The starting design is a 66-residue helical minibinder that rests its second and third helices against a probable GTP pyrophosphokinase from Rhodobacterales. All structures and binding outcomes described here are computed, not measured.

Target sequence, possibly a single domain: MGQIGKAFELALAAHAGQSDRAGAPYIGHVARVAASIPDGPDAETAQVVALLHDVVEDTDVTLETIEREFGPGIAATVDALTHREDEPPEDYHARIKADPLAITVKCADLEDNSDPARLAVLPDVTRKRLEQKYAATRAALEE

Starting design: MDEFEEFFEAAFSIDDIDESLRKFFKNARKARKFYKDEELEKRLAELREDLEEFIEKLVERKEAEQ

Co-folded model of the target and the binder:
Amino acid sequence: MGQIGKAFELALAAHAGQSDRAGAPYIGHVARVAASIPDGPDAETAQVVALLHDVVEDTDVTLETIEREFGPGIAATVDALTHREDEPPEDYHARIKADPLAITVKCADLEDNSDPARLAVLPDVTRKRLEQKYAATRAALEE
Amino acid sequence: MDEFEEFFEAAFSIDDIDESLRKFFKNARKARKFYKDEELEKRLAELREDLEEFIEKLVERKEAEQ
């Protein structure tokens, strides 16, 4: 099985029973993020990272497991995308900005999170708060 | 010919997840290359619906195996 299938199987198992803010299975989010990766020489590697980008942050999967299964490069990019407990947003964004592959994946993540159809089903207070958060994150990455 | 009609020839297969997803992701990247504006949004929406259906089947299989 190739790396994309391997990453998907790991993410499917790890995110089992998890839902996004709209109540859909969380695995759908990471698959859509992978599907929105732009064409380019690193597109397949970015797709592997996209499938894995929340497994360390939101599940019991460890960076050690990612490194063992996918190598140190993919593990480093997943680490850059993993927000740490009590980490200030500016430090988190700086780690992403230091890794071009992480930037690519984070932009795709923001695109899926900002999808008007997905945001429209949320209560107004939640939707407006998330819209402000995503706009701020996008601006910080463009600096 | 419309290359995007062709990826419905390769039915999503739960027995070859890696090949199915690689084909799907490649075709999504091609859609961004060949289409603009409203046509792109329509094509991406169609692709997302097919992806969500495939994911639903995989989730159901995984739950049945446990």
């Amino acid at each position: 099985m190739g790396q994309i299938g391997k990453a998907f199987e790991l993410a499917l198992a790890a995110h089992a029973g998890q839902s996004d803010r709209a109540g859909a299975p969380y695995i759908g989010h990471v698959a859509r993020v992978a599907a929105s990766i732009p064409d380019g020489p690193d597109a397949e590697t970015a797709q592997v990272v996209a499938l894995l980008h929340d497994v360390v942050e939101d599940t019991d999967v460890t960076l050690e497991t990612i490194e063992r299964e996918f190598g140190p490069g993919i593990a480093a990019t997943v680490d850059a995308l993993t927000h740490r407990e009590d980490e200030p947003p500016e430090d988190y964004h700086a780690r992403i900005k230091a890794d071009p592959l992480a930037i690519t994946v984070k932009c795709a993540d923001l695109e899926d999170n900002s999808d008007p159809a997905r945001l429209a089903v949320l209560p107004d207070v939640t939707r407006k708060r998330l819209e402000q958060k995503y706009a701020a994150t996008r601006a910080a990455l463009e600096e | 010919m419309d290359e995007f009609e062709e990826f419905f020839e390769a039915a999503f297969s739960i027995d070859d997840i890696d090949e199915s997803l690689r084909k799907f992701f490649k075709n999504a990247r091609k859609a961004r290359k060949f289409y603009k504006d409203e046509e792109l949004e329509k094509r991406l929406a169609e692709l997302r619906e097919d992806l969500e259906e495939f994911i639903e089947k995989l989730v159901e299989r995984k739950e049945a195996e446990q």

On binder helix 2, Ile17, Leu21, Phe24, Phe25 and Ala28 cover a nonpolar patch around target Ile4, Phe8 and Ala35. At one end, binder Asp18 hydrogen-bonds to the target's N-terminal backbone; at the other, binder Arg29 and Lys33 pair with target Asp39. Helix 3 lies across target Phe8, Ala31 and Arg32. Each step mutates the parent, the best binder design so far.

The first step, Arg48Lys, scores level with the parent and is set aside. Either side chain leans from helix 3 onto target Arg32. Lysine adds a salt bridge to target Asp115, and binder Arg22 gains one to target Glu44, without net predicted benefit.

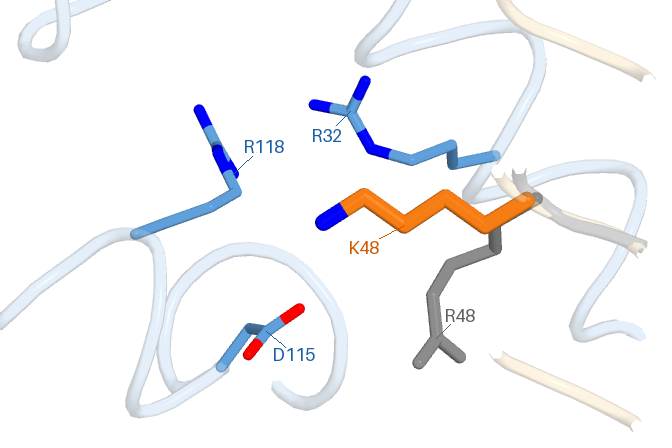
Arg48Lys, with the old side chain gray, the new one orange, and target Arg32, Asp115 and Arg118 blue. Dashes in these pictures mark polar contacts in a single prediction; the description keeps to bonds found in a majority of the models.

Ile55Tyr underperforms in silico. The helix 3 isoleucine sits against target Phe8 and Ala31, while the variant cannot be placed reliably. A long, polar-tipped ring may be too bulky here.

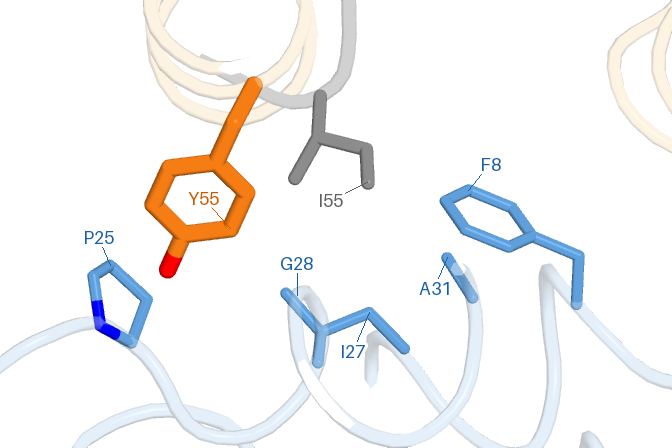
Ile55Tyr overlaid on the parent's pose, near target Phe8, Ile27 and Ala31.

Ile55Tyr/Leu58Thr also scores below the parent, with an uncertain pose. Both original residues touch target Phe8, and shrinking position 58 to a polar threonine does not rescue the tyrosine.

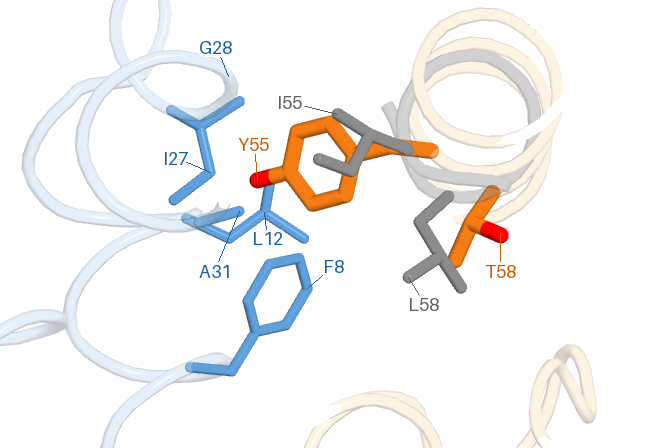
Ile55Tyr/Leu58Thr overlaid on the parent's pose, with target Phe8, Leu12 and Ala31.

Asp18Glu is a far better predicted binder and becomes the parent. Aspartate hydrogen-bonds to the backbone of target Gly2, Ile4 and Gly5; glutamate keeps the Gly2 and Gly5 bonds and now packs against Ile4. A carboxylate suits the exposed amides where a helix begins, and the extra methylene may ease its approach. Elsewhere, binder Ile17, Arg22 and Ile55 gain contacts with target Glu9, Glu44 and Ile27 respectively. Binder Arg29 loses target Ala43 and Gln47, and binder Glu52 loses its salt bridge to target Arg32.

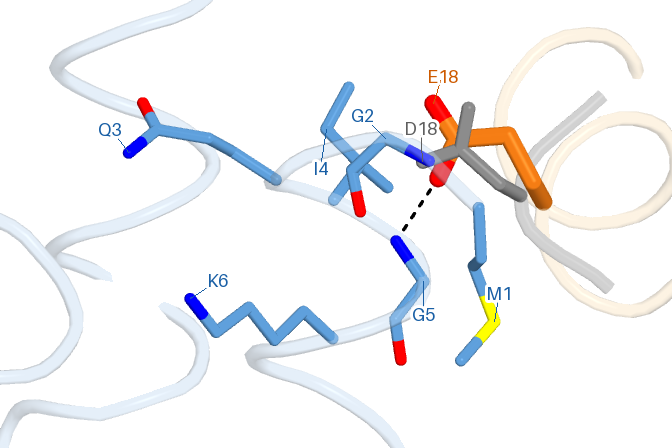
Asp18Glu beside target Gly2, Ile4 and Gly5.

Phe7Thr/Glu52Asp/Val59Ile outperforms that parent in silico and is carried forward. On helix 3, Val59 only grazes target Leu12, whereas the larger isoleucine rests on target Pro25. Binder positions 7 and 52 make no lasting target contact before or after. The new nonpolar contact is a plausible cause, but no mutation is isolated.

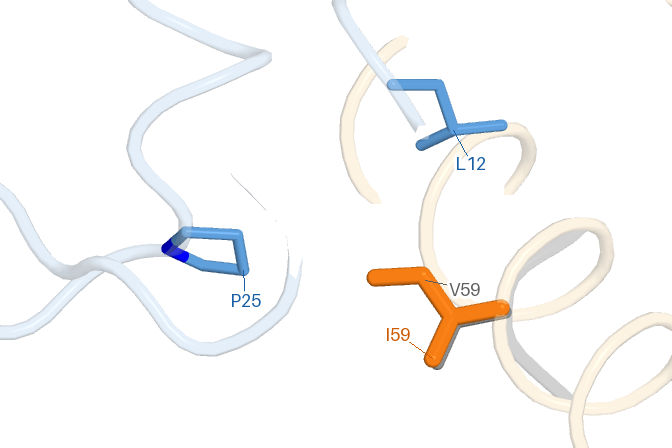
Val59Ile with target Leu12 and Pro25.

Arg22His/Phe25Tyr/Lys62Arg scores far below the parent, and its placement is unreliable. Binder Arg22 normally pairs with target Glu44, and Phe25 nestles among target Ile4, Ala34, Ala35 and Gln47; binder Lys62 has no steady partner. Losing the salt bridge or burying a hydroxyl could each be costly.

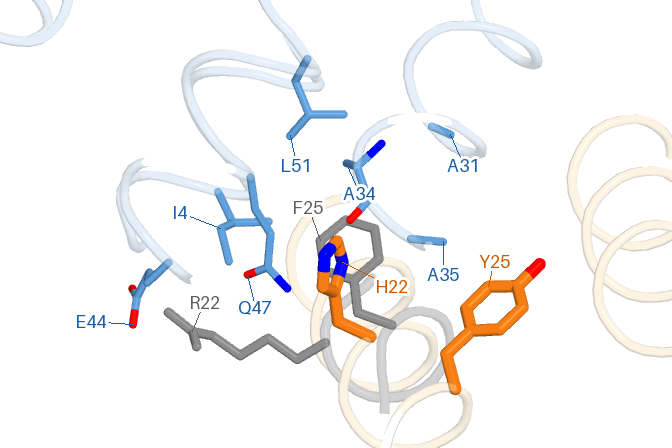
Arg22His/Phe25Tyr overlaid on the parent's pose, with target Ile4, Ala34, Ala35, Glu44 and Gln47.

Arg29Asn/Arg48His scores above the parent and replaces it. Asn29 keeps the hydrogen bond to the backbone of target Ile37 and trades a salt bridge with target Asp39 for a hydrogen bond. His48 stays against target Arg32, giving up the parent's bridge to target Asp115 but removing a close approach of positive charges. That relief may help, as may binder Glu18's added backbone bond to target Ile4.

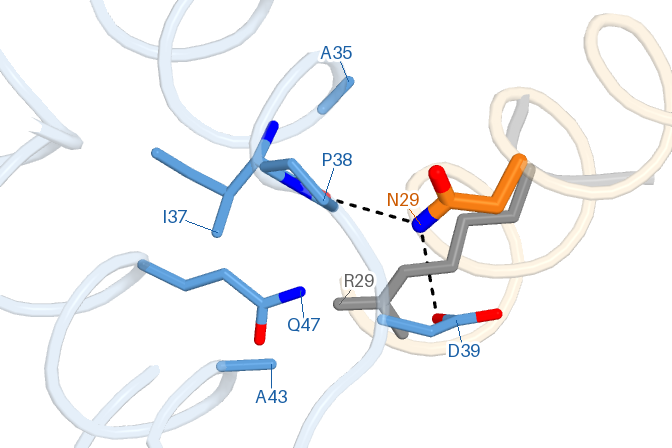
Arg29Asn beside target Ile37, Pro38 and Asp39.

Ala28Asp is a far poorer predicted binder. The small helix 2 alanine meets target Ala35, and no dependable pose emerges with aspartate. This close nonpolar contact probably offers neither room nor a partner for a charge.

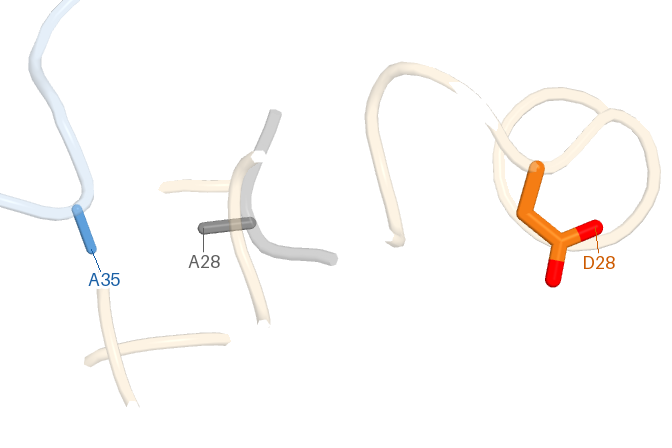
Ala28Asp overlaid on the parent's pose, facing target Ala35.

Ile17Asn/Asn29His/Lys62Trp underperforms heavily in silico, leaving the new contacts uncertain. In the parent, Ile17 lies on target Phe8 and Glu9, Asn29 bonds to the target's Ile37–Asp39 loop, and Lys62 has no stable contact. A polar amide against the Phe8 ring is a reasonable suspect.

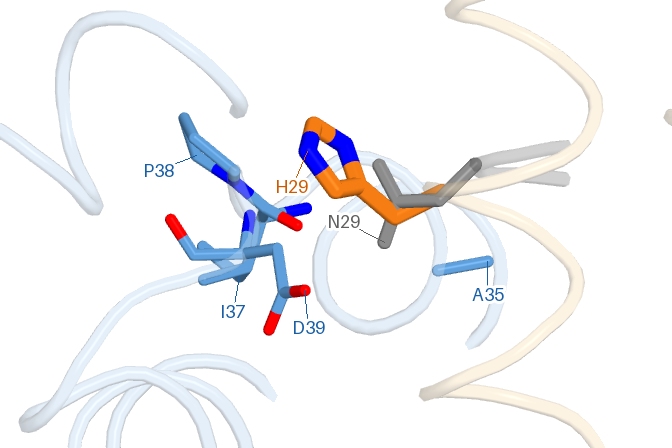
Asn29His with target Ala35, Ile37, Pro38 and Asp39.

Asn29Asp/Ile55Leu/Ile59Val scores far below the parent and yields no trustworthy pose. Asp29 would bring a negative charge toward target Asp39, while the other mutations reshape side chains resting on target Ile27 and Pro25. Repulsion and poorer packing may both contribute.

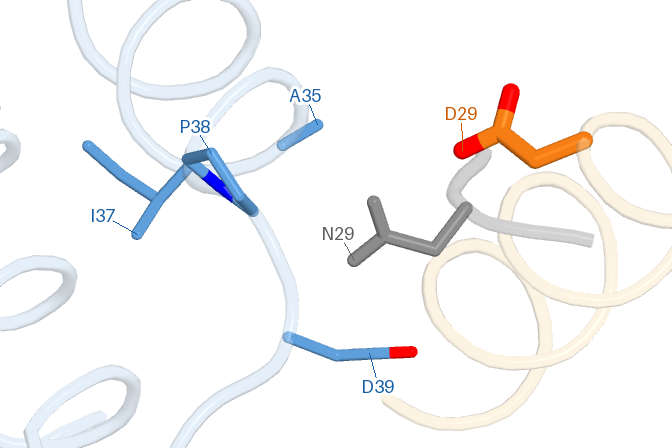
Asn29Asp overlaid on the parent's pose, near target Ile37 and Asp39.

With Asn29His/His48Lys, the design is a poorer predicted binder. His29 keeps the backbone bond to target Ile37 but loses the hydrogen bond to target Asp39, and binder Glu18 loses its bond to target Ile4. New salt bridges, from binder Lys48 to target Asp115 and binder Arg32 to target Glu111, do not compensate. Lysine also returns a positive charge beside target Arg32, which may be unfavorable.

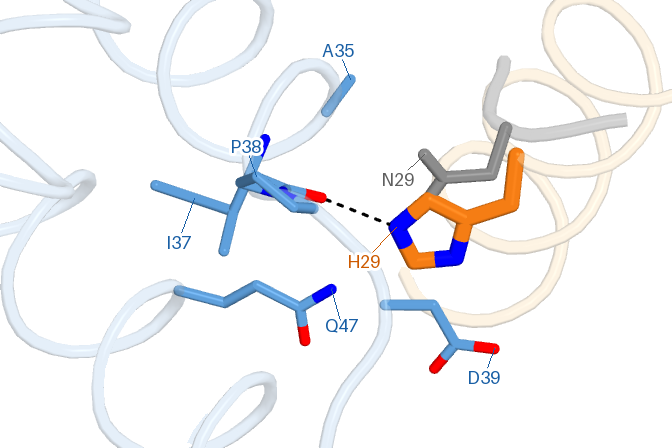
Asn29His among target Ile37, Asp39 and Gln47.

Ile17Val/His48Leu underperforms by a wide margin in silico, and its pose is unresolved. Valine trims the side chain covering target Phe8 and Glu9, and leucine replaces the polar ring against target Arg32 with hydrocarbon. Either could account for the loss.

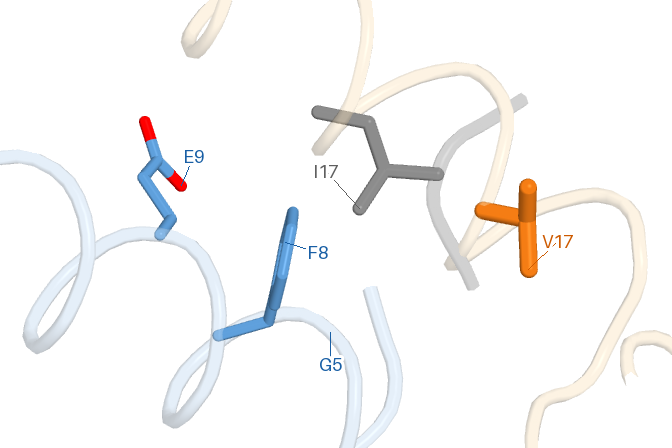
Ile17Val with target Gly5, Phe8 and Glu9.

Asp15Glu/Glu18Asp/Asn29Arg scores about the same as the parent, which stays. Binder loop position 15 has no steady contact either way. Asp18 loses the bond to target Gly2 and the packing on Ile4, Arg29 touches target Asp39 without the loop hydrogen bonds, and binder Phe25 gains target Leu51. The contacts do not explain the tie, which suggests that glutamate's earlier advantage depends on the surrounding sequence.

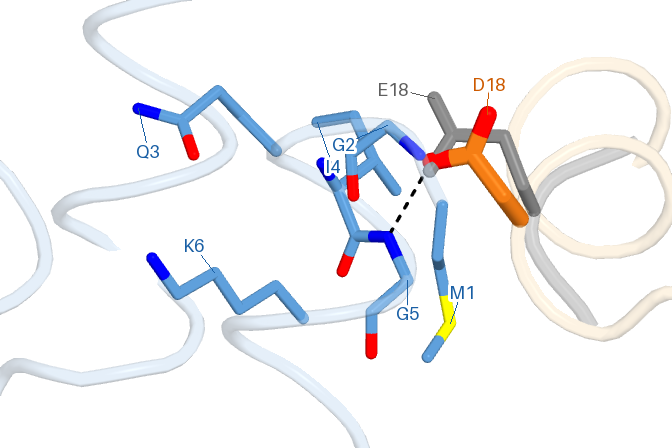
Glu18Asp beside target Gly2, Ile4 and Gly5.

Ile55Val scores far below the parent. Isoleucine packs against target Ile27, whereas valine, one carbon smaller, only brushes target Leu12. Since tyrosine also fares poorly, this position appears sensitive to size and shape.

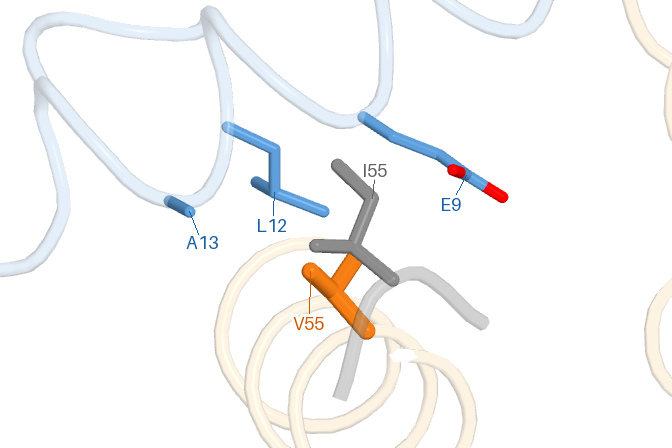
Ile55Val, with the parent overlaid on the variant's pose, near target Glu9, Leu12 and Ala13.

Glu18Arg/Lys33Pro/Ile59Leu gives a much poorer predicted binder with no credible placement. It reverses the charge facing the target's N-terminal amides, removes a salt bridge to target Asp39, and alters the branching against target Pro25. Proline may also distort helix 2, so the cause cannot be assigned.

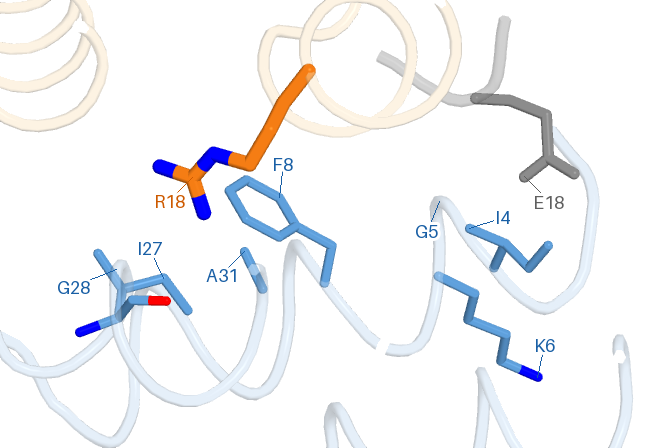
Glu18Arg overlaid on the parent's pose, with target Ile4, Gly5, Lys6 and Phe8.

Glu41Leu/Phe54His strongly underperforms in silico, again without a reliable pose. Both sit on helix 3, where Glu41 makes no consistent target contact and Phe54 lies against target Phe8. A smaller, more polar ring may weaken that aromatic packing, though an effect of Leu41 on the fold remains possible.

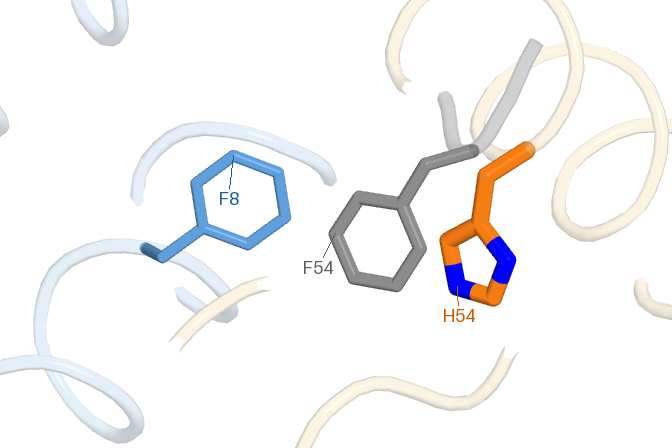
Phe54His overlaid on the parent's pose, next to target Phe8.

Asn29His alone scores on a par with the parent and is not kept. Histidine still touches target Asp39, but the hydrogen bonds to target Ile37 and Asp39 disappear, as does binder Glu18's bond to target Ile4. These bonds therefore seem dispensable, and the earlier losses involving Asn29His probably depend on its companion mutations, His48Lys among them.

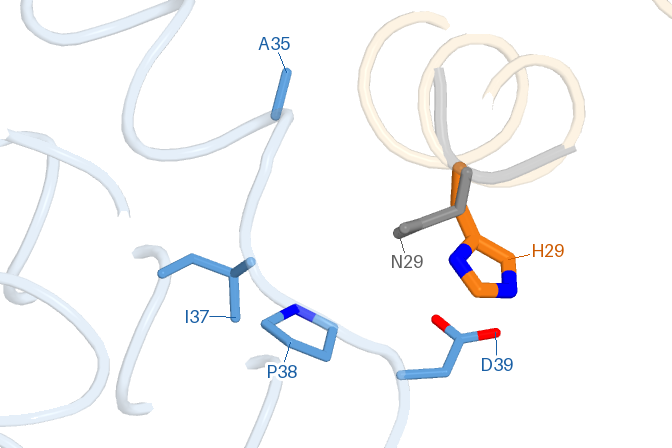
Asn29His facing target Ile37, Pro38 and Asp39.

The best design overall carries Phe7Thr/Asp18Glu/Arg29Asn/Arg48His/Glu52Asp/Val59Ile. It is a far better predicted binder than the start, with a confidently modelled interface.

Final design: MDEFEETFEAAFSIDDIEESLRKFFKNANKARKFYKDEELEKRLAELHEDLDEFIEKLIERKEAEQ

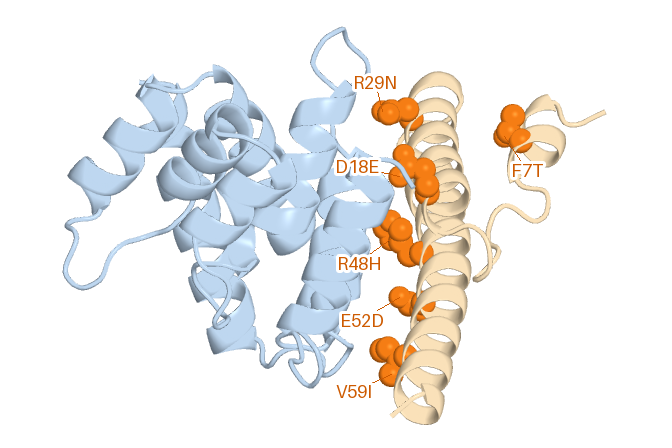
The final complex, with the target pale blue, the binder pale orange, and side chains that differ from the start as orange spheres.

Against this target, the predictions favor a closely fitted nonpolar center. Binder Ile17, Leu21, Phe54 and Leu58 surround target Phe8, while binder Phe24, Phe25 and a small Ala28 cover target Ala35. Isoleucines at binder positions 55 and 59 extend the surface to target Ile27 and Pro25. Single mutations support Ala28 and Ile55; the rest is inferred from contacts or combined changes.

At the edges, the predictions favor an acid at binder position 18 for the target's N-terminal backbone, with glutamate the safer choice. They accept asparagine, histidine or arginine at binder 29 and lean toward histidine at 48, beside target Arg32, while binder Arg22 and Lys33 pair with target Glu44 and Asp39. They argue against aspartate at 28, tyrosine or valine at 55 and, less certainly, polar residues around target Phe8 or an acid facing target Asp39. Extra salt bridges alone are no sign of better predicted binding.